The target was glucosyl-3-phosphoglycerate synthase from Paenibacillaceae, a sugar-transferring enzyme, and the sequence used may represent one domain of it. The site was a surface of helices, strands and connecting loops, and the binder was a nanobody of 114 residues. All structures and binding outcomes described here were computed, not measured.

Target sequence: MKTHPALSIIVPARNEELRIAETLAAVRSASQQWNGLSSIPELELIVVDDGSSDMTYRRAAHWADVVVRHPTCCGKGKALSTGKHAARGNVLVFLDADLGASARFYPELALPVLNGLADMVIAQLAGAARPGGLGLVKKLAKQGVYGLSGFSASAPLSGQRAVRREVLERIGRLSGGFGVEVGLTIDAVKLGYRVLEQPVPFAHRETGRDLHSWLHRGKQLCAVGGTLWRWWRQPVC

Starting nanobody: QVQLVESGGGLVQVGGSLRLSCVVSGSNVDYYAMGWYRQAPGKRREMVADITAYGVTDYAGSVKGRFTISRDNAKKTSYLQMNNVKPEDTGVYYCRLGRFSPYWGQGTQVTVSS

Here is the predicted structure of the unmutated complex.
């Protein structure tokens, strides 16, 4: 009798009514088409609805095993922490809610961890680099990760990751919004875990020139800077 | 470990009522949807109703308006109130934690007689 699923997928979501159902359905479809391998993991699909005001919750509830709601927006790091605490799986996969059909590629992210080839796998997005503000955030994160850990990250800000539960338990924290990605990479490397980057054809909603997109990018830069400052002053190990 | 225990099954007359209960035990189960499925002899197991941790319900078309699902989160229990039962409602009723999980109860027989 199984007491735990092998895999928990955690999807933080806020006001994603347009994309969440497609993303989750793609996960379910890929799981059903997981190639007949005898090592197909039992899947737990968890959505953390981080203070949505639209139909995100109702649409997520159709596809997920677990939906946890924050009454107000608490940020991505807190949403991931909520999902981690709710998860029963030995391998955790973080996926963004806006991946749509491309979420079907999650096995490419999860398999190296499930097969013991790595302790954490970070998704590299094909052709995702944009000139400008996001490029500056990426450069800051890349320089910081290298300076603090020695790991030459090509996708330091990627939110799509597969990680062994043990790694997260030993690290102990998932805070700081978008700074959480950088911190996880630094901590895992410093603790001696095997971290790989894997090209996976995930696709996000394109960020545009709207005001919300600008505010989001500014928050991301501040979160990364704060995470690097904290680690500079109090390194792990 | 997760355990689900159904109760409340039995014999009921056509047009009558019956209330099924499912108690869930285990860690990290509080935010799962709780569902009821049924299996008639020789048929596939089919969804009857489910309810999220926050009270959002969904029903199969064949039972909508006759069955009501509810839950008591403090007792980790879901209830299926079956009203105006029909012969087609005969079968083994299973509770399930989540719509897609492998966590099932052992089942309780419901038999609708004329």
């Amino acid at each position: 009798m199984k007491t735990h699923p092998a895999l928990s997928i955690i999807v933080p979501a806020r006001n994603e009514e347009l994309r969440i159902a497609e993303t989750l359905a793609a996960v379910r479809s890929a799981s059903q088409q997981w190639n007949g391998l005898s090592s197909i993991p039992e899947l737990e699909l968890i959505v953390v609805d981080d203070g949505s005001s639209d139909m995100t919750y109702r649409r997520a509830a159709h596809w997920a095993d677990v939906v946890v709601r924050h009454p107000t927006c608490c940020g991505k790091g807190k949403a991931l922490s909520t999902g981690k605490h709710a998860a029963r799986g030995n391998v955790l996969v973080f996926l963004d809610a806006d991946l749509g059909a491309s979420a079907r590629f999650y096995p490419e992210l999860a398999l190296p961890v499930l097969n013991g080839l790595a302790d954490m796998v970070i998704a590299q997005l094909a052709g995702a680099a944009r000139p400008g503000g996001l490029g500056l955030v990426k450069k800051l994160a890349k320089q910081g990760v290298y300076g603090l850990s020695g790991f030459s990250a090509s996708a330091p800000l990627s939110g799509q990751r597969a990680v062994r539960r043990e790694v997260l338990e030993r690290i102990g924290r998932l805070s700081g919004g978008f700074g959480v990605e950088v911190g996880l990479t630094i901590d895992a490397v410093k603790l001696g875990y095997r971290v790989l980057e894997q090209p996976v054809p995930f696709a996000h909603r394109e960020t545009g020139r709207d005001l919300h997109s600008w505010l989001h990018r500014g928050k991301q830069l501040c979160a990364v800077g704060g995470t690097l400052w904290r680690w500079w002053r109090q390194p792990v190990c | 470990q997760v355990q689900l225990v159904e109760s409340g099954g039995g014999l009921v007359q056509v047009g009558g009522s019956l209330r099924l209960s499912c108690v869930v035990s285990g860690s990290n189960v509080d935010y799962y949807a709780m569902g009821w499925y049924r299996q008639a002899p020789g048929k596939r197991r089919e969804m009857v109703a489910d309810i999220t941790a926050y009270g959002v319900t969904d029903y199969a078309g064949s039972v909508k308006g006759r069955f009501t699902i509810s839950r008591d989160n403090a007792k980790k229990t879901s209830y299926l109130q079956m009203n105006n039962v029909k012969p087609e409602d005969t079968g083994v009723y299973y509770c399930r934690l989540g719509r897609f999980s492998p966590y099932w109860g052992q089942g309780t027989q419901v038999t609708v007689s004329s």

Residues are numbered sequentially along each chain, without an antibody numbering scheme. In the starting model, the binder's CDR1 lay against target E44, D65, V66, V68 and R88. CDR2 met target Y57 and R69, while CDR3 reached target R28, E42, H62 and W63. Every mutation below was made in the binder, on the running best.

The first mutant carried V56L in CDR2, where valine only grazed target Y57 and R58. When introduced into this binder, V56L improved predicted binding to the target. Leucine packed against both residues, probably because its extra carbon let it reach the tyrosine ring and the aliphatic stem of the arginine. This mutant became the running best.

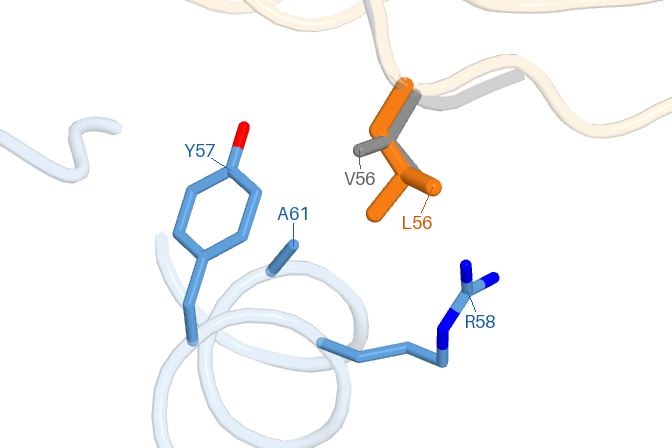
V56L beside target Y57, R58 and A61, with the old side chain in gray, the new one in orange and target residues in blue. In every panel, a dashed line is a polar contact in that particular model; some don't hold up in repeat predictions, and the text doesn't count them.

Y31K replaced a CDR1 tyrosine that packed on target V68. The change hurt predicted binding and was discarded. Lysine still touched V68, but binder Y54 lost its packing on target Y57. A flexible, charged chain was probably a poorer cover for the hydrophobic valine than a ring, and the effect appeared to spread to CDR2.

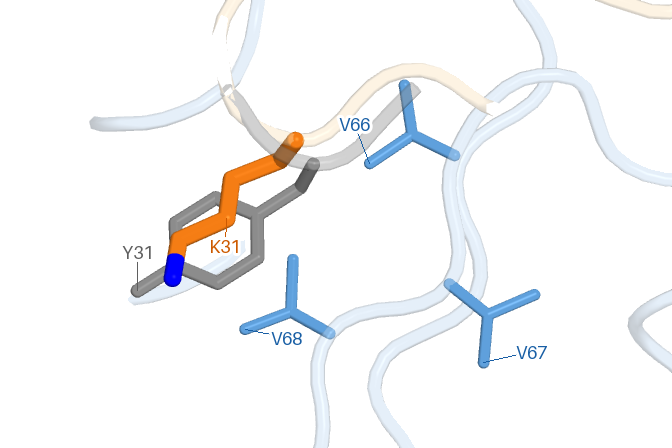
Y31K beside target V66, V67 and V68.

Y31F+Y54F removed the hydroxyls from two tyrosines. Binder Y31 rested on target V68, while binder Y54 packed on target Y57, V68 and R69 and hydrogen-bonded to the R69 backbone. The computed verdict was detrimental, and the pair was dropped. Both phenylalanines kept contact with V68, but F54 lacked the hydrogen bond and the packing on Y57. These losses may have contributed, although neither mutation was tested alone.

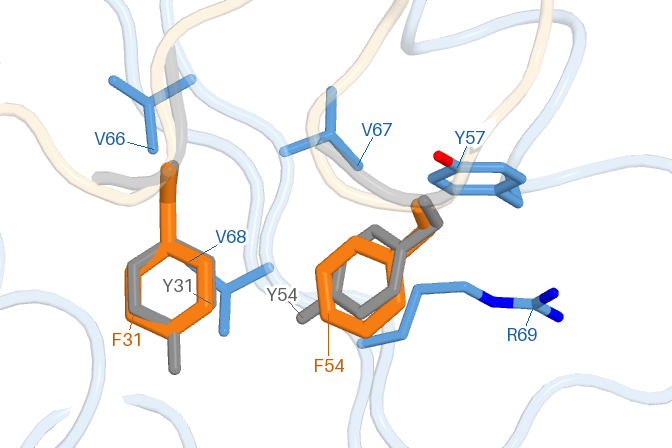
Y54F and Y31F beside target Y57, V66, V67, V68 and R69.

S27D+Y54L altered a CDR1 serine at the edge of target R88, together with the tyrosine that bonded to target R69. The pair greatly impaired predicted binding and was rejected. No reliable pose emerged, so the new contacts were unknown. Aspartate might have been expected to suit a nearby arginine, but any such benefit did not rescue a mutant that also lacked the ring and hydroxyl at position 54.

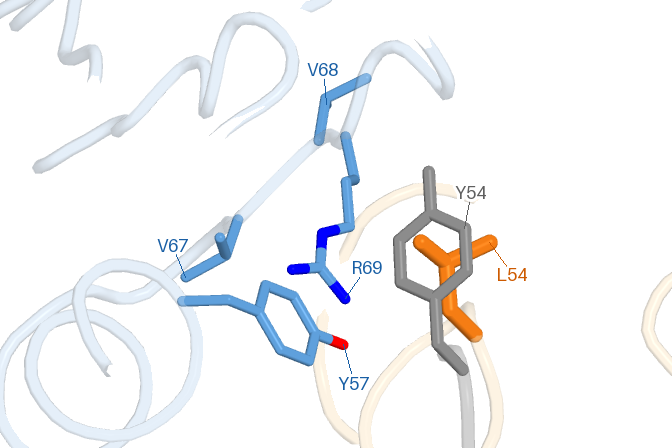
Y54L beside target Y57, V67, V68 and R69.

N28M+Y54F again changed that tyrosine, this time with a CDR1 asparagine that hydrogen-bonded to the backbone of target H85 and A87 and packed on target R88. The combination hurt predicted binding severely and was set aside. The complex could not be modelled with confidence. Both mutations removed hydrogen-bonding groups, but their shares of the loss could not be separated.

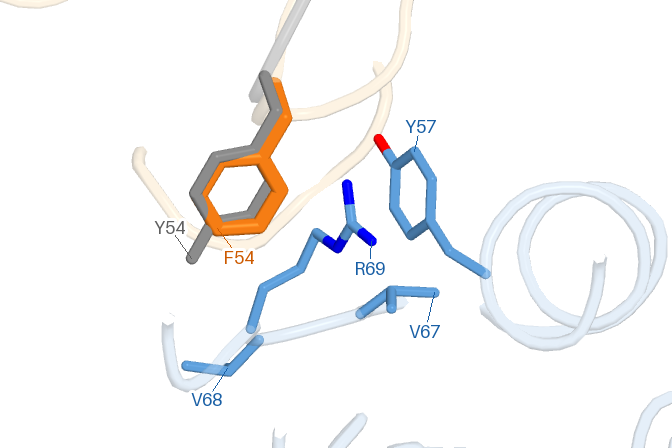
Y54F, laid onto the earlier design's pose, beside target Y57, V67, V68 and R69.

Y31L+R99Y changed the tyrosine on target V68 and a CDR3 arginine that packed against and hydrogen-bonded to target H62. The variant was computed to be strongly detrimental and was not kept. Its placement on the target was uncertain. Losing the ring at position 31 may have mattered, as may exchanging a flexible cation at position 99 for a stiff aromatic group.

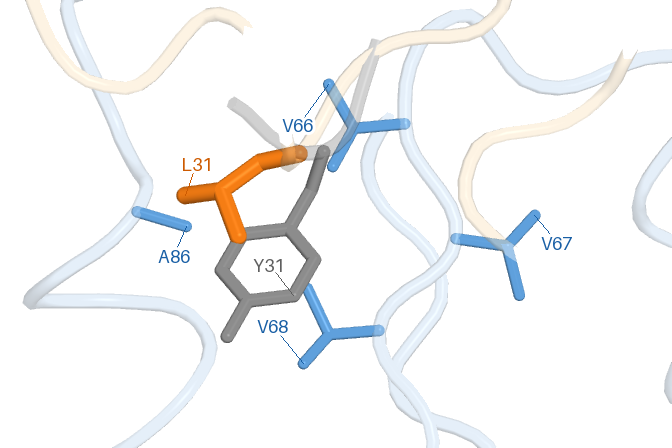
Y31L, laid onto the earlier design's pose, beside target V66, V67, V68 and A86.

N28G+R99K removed the asparagine side chain that bonded to target H85 and A87, and shortened the basic residue on target H62. Together, the mutations improved predicted binding. G28 only brushed target A86 and R88, so the asparagine's bonds were dispensable in this setting. K99 still packed on H62, while hydrogen-bonding to the backbone of target A61 and, through its own backbone, to target D65. Lysine may have fitted this helix end better, though glycine's flexibility could also have helped. Both mutations joined V56L in the running best.

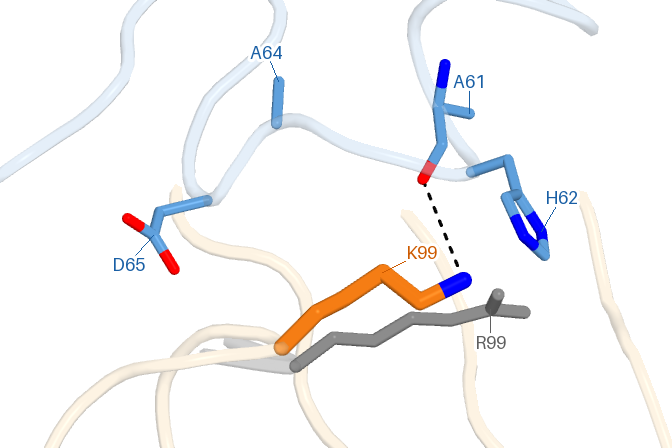
R99K beside target A61, H62, A64 and D65.

Y54P+K99P put prolines in place of the tyrosine on target Y57, V68 and R69 and the lysine on target A61, H62 and D65. The change hurt predicted binding and was discarded. P54 still packed on Y57 and R69, whereas P99 packed only on target A64. The hydrogen bonds at both positions disappeared, as did the backbone bond from binder F100 to D65. Binder Y31 gained packing on target V66, H85 and A86, but binder Y32 left target R88. Proline has no backbone NH and restricts loop shape, which probably disturbed the fit along D65.

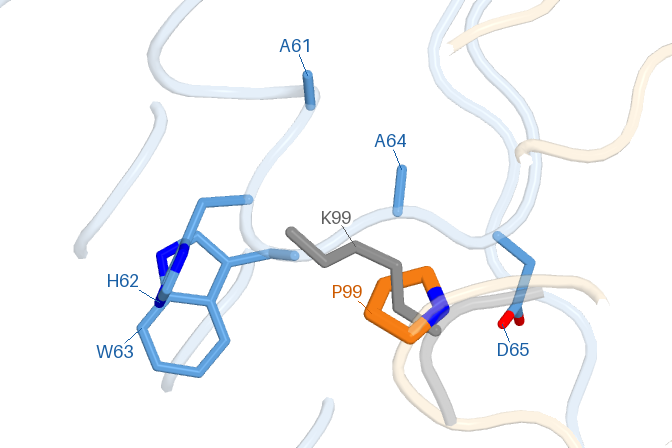
K99P beside target A61, H62, W63, A64 and D65.

Y31M+K99M placed methionine at both the tyrosine on target V68 and the lysine that bonded to target A61. The computed verdict was strongly detrimental, and the running best stood. M31 still packed on V68 and M99 kept the backbone bond to target D65, but the contacts with A61 and target H62 were gone. Methionine approximates the length of lysine without its amine, so that group was plausibly important, although the missing ring at position 31 could share the blame.

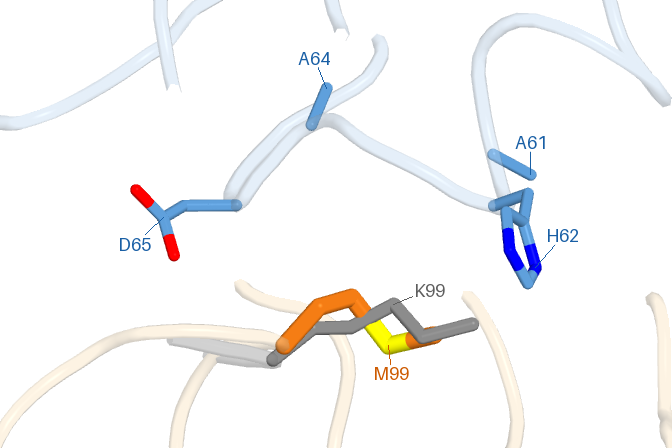
K99M beside target A61, H62, A64 and D65.

G98N+K99E added a side chain to a CDR3 glycine lying just within reach of target D65, and reversed the charge of the lysine on target A61 and H62. These mutations greatly impaired predicted binding and were dropped. No dependable pose was found. Glutamate could have been repelled by D65 and could not donate the lysine's side-chain hydrogen bond, while asparagine may have crowded the loop.

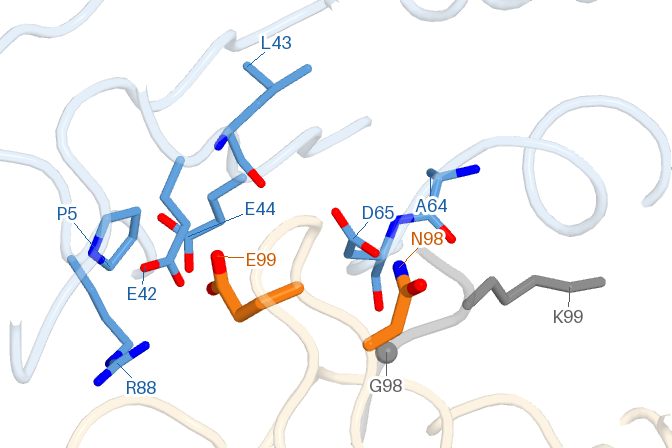
K99E and G98N, laid onto the earlier design's pose, with target P5, E42, L43, E44, A64, D65 and R88.

Y54D+F100Y exchanged the tyrosine bonded to target R69 and a CDR3 phenylalanine that packed on target R28 and W63 and made a backbone bond to target D65. The change was roughly neutral for predicted binding and was not adopted. Y100 preserved the phenylalanine's contacts, while D54 only skimmed target Y57, V67 and R69. Binder Y31 gained packing on target A86, and binder K99 lost its bond to target A61. The contacts did not explain why these losses cost so little. Attraction between aspartate and R69, or a benefit from Y100, may have compensated. Neither the Y54 ring nor the lysine's bond to A61 was therefore indispensable.

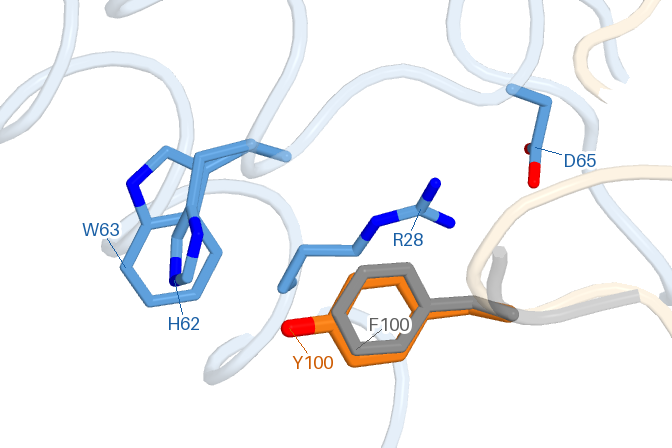
F100Y beside target R28, H62, W63 and D65.

Y32E+L56F changed a CDR1 tyrosine that hydrogen-bonded to target E44 and packed on target E44, D65, V66 and R88, along with the leucine on target Y57 and R58. The variant was computed to be strongly detrimental and was rejected. It gave no trustworthy pose. A carboxylate beside E44 and D65 was a likely source of repulsion, though phenylalanine may also have been too bulky at position 56.

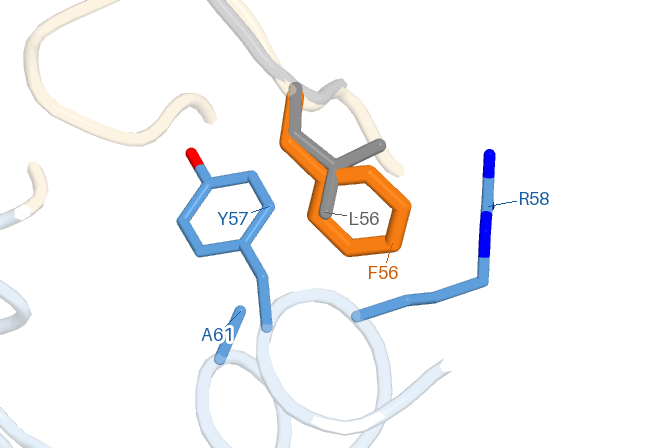
L56F, laid onto the earlier design's pose, beside target Y57, R58 and A61.

G98Y changed only the glycine that lightly touched target D65. When introduced into this binder, it greatly impaired predicted binding, and glycine was retained. The mutant could not be placed confidently. There was probably no room for a ring, or the loop needed a backbone conformation that favors glycine. Either explanation would also fit the earlier mutant containing G98N.

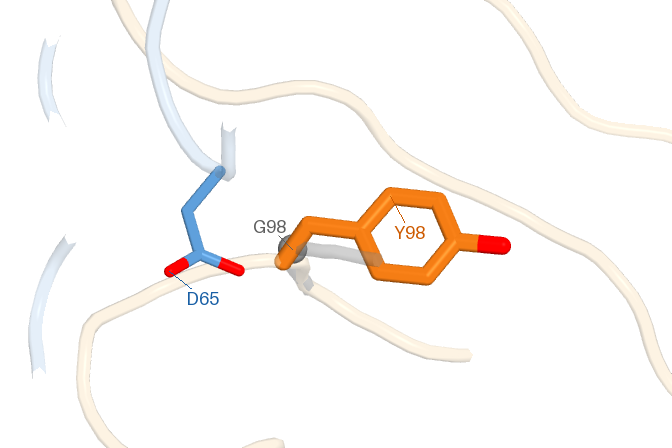
G98Y, laid onto the earlier design's pose, beside target D65.

A33I+P102L enlarged a CDR1 alanine whose backbone hydrogen-bonded to that of target D65, and replaced a CDR3 proline that packed on target E42. The change helped predicted binding, and both mutations were kept. I33 preserved the backbone bond and added packing on target A61 and D65, while L102 made only slight contact with E42. In CDR3, binder K99 gained hydrogen bonds to target R28 and H62, and binder F100 moved from target W63 to target S31. Binder Y32 lost its packing on target R88, and binder Y103 its bond to E42. Isoleucine may have filled a gap while removal of the proline let CDR3 resettle, but neither effect was isolated.

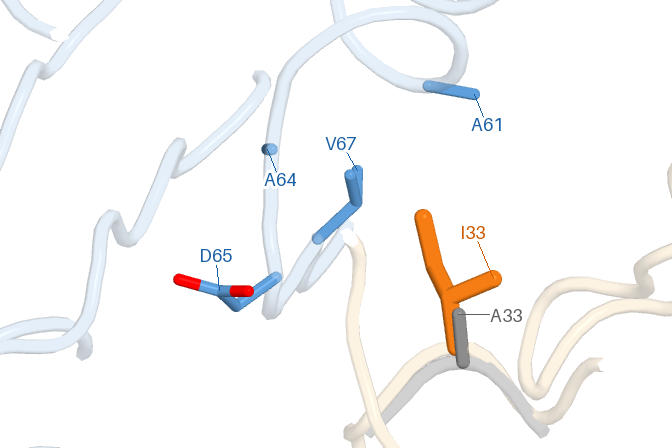
A33I beside target A61, A64, D65 and V67.

The best design overall thus carried N28G+A33I+V56L+R99K+P102L. It was predicted to bind far better than the starting nanobody, and its interface was modelled with confidence.

Final nanobody: QVQLVESGGGLVQVGGSLRLSCVVSGSGVDYYIMGWYRQAPGKRREMVADITAYGLTDYAGSVKGRFTISRDNAKKTSYLQMNNVKPEDTGVYYCRLGKFSLYWGQGTQVTVSS

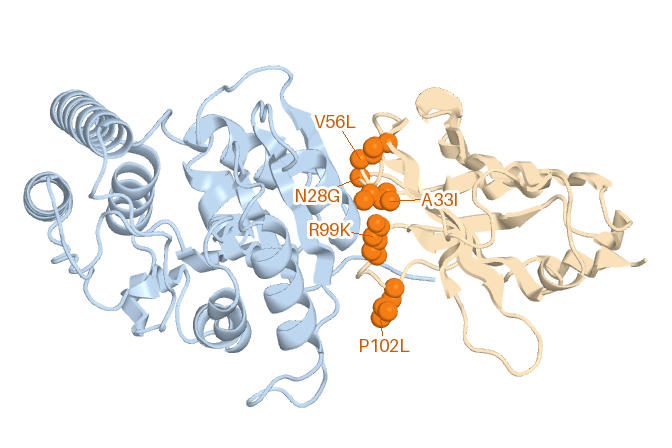
The whole final complex, with the target in pale blue, the binder in pale orange and side chains that differ from the start as orange spheres.

The predictions favored a binder organized around target D65, which hydrogen-bonded to the backbones of binder residues 33, 99, 100 and 101. Around this center, they favored tyrosine at binder position 31 over target V68, tyrosine at 32 against target E44, and an aromatic ring at 100, which finally packed on target R28, S31, L43 and L45. Lysine suited position 99 beside target A61 and H62, and medium-sized aliphatic residues suited 56 and 33, although only V56L was tested alone. Tyrosine remained the best-supported choice at 54, with aspartate tolerated alongside F100Y.

The clearest things to avoid were bulk at binder position 98 and lysine at 31. Evidence from paired mutations also argued against acidic residues at 32 or 99, near the target's own carboxylates, and against proline or hydrophobic replacements at 54 and 99.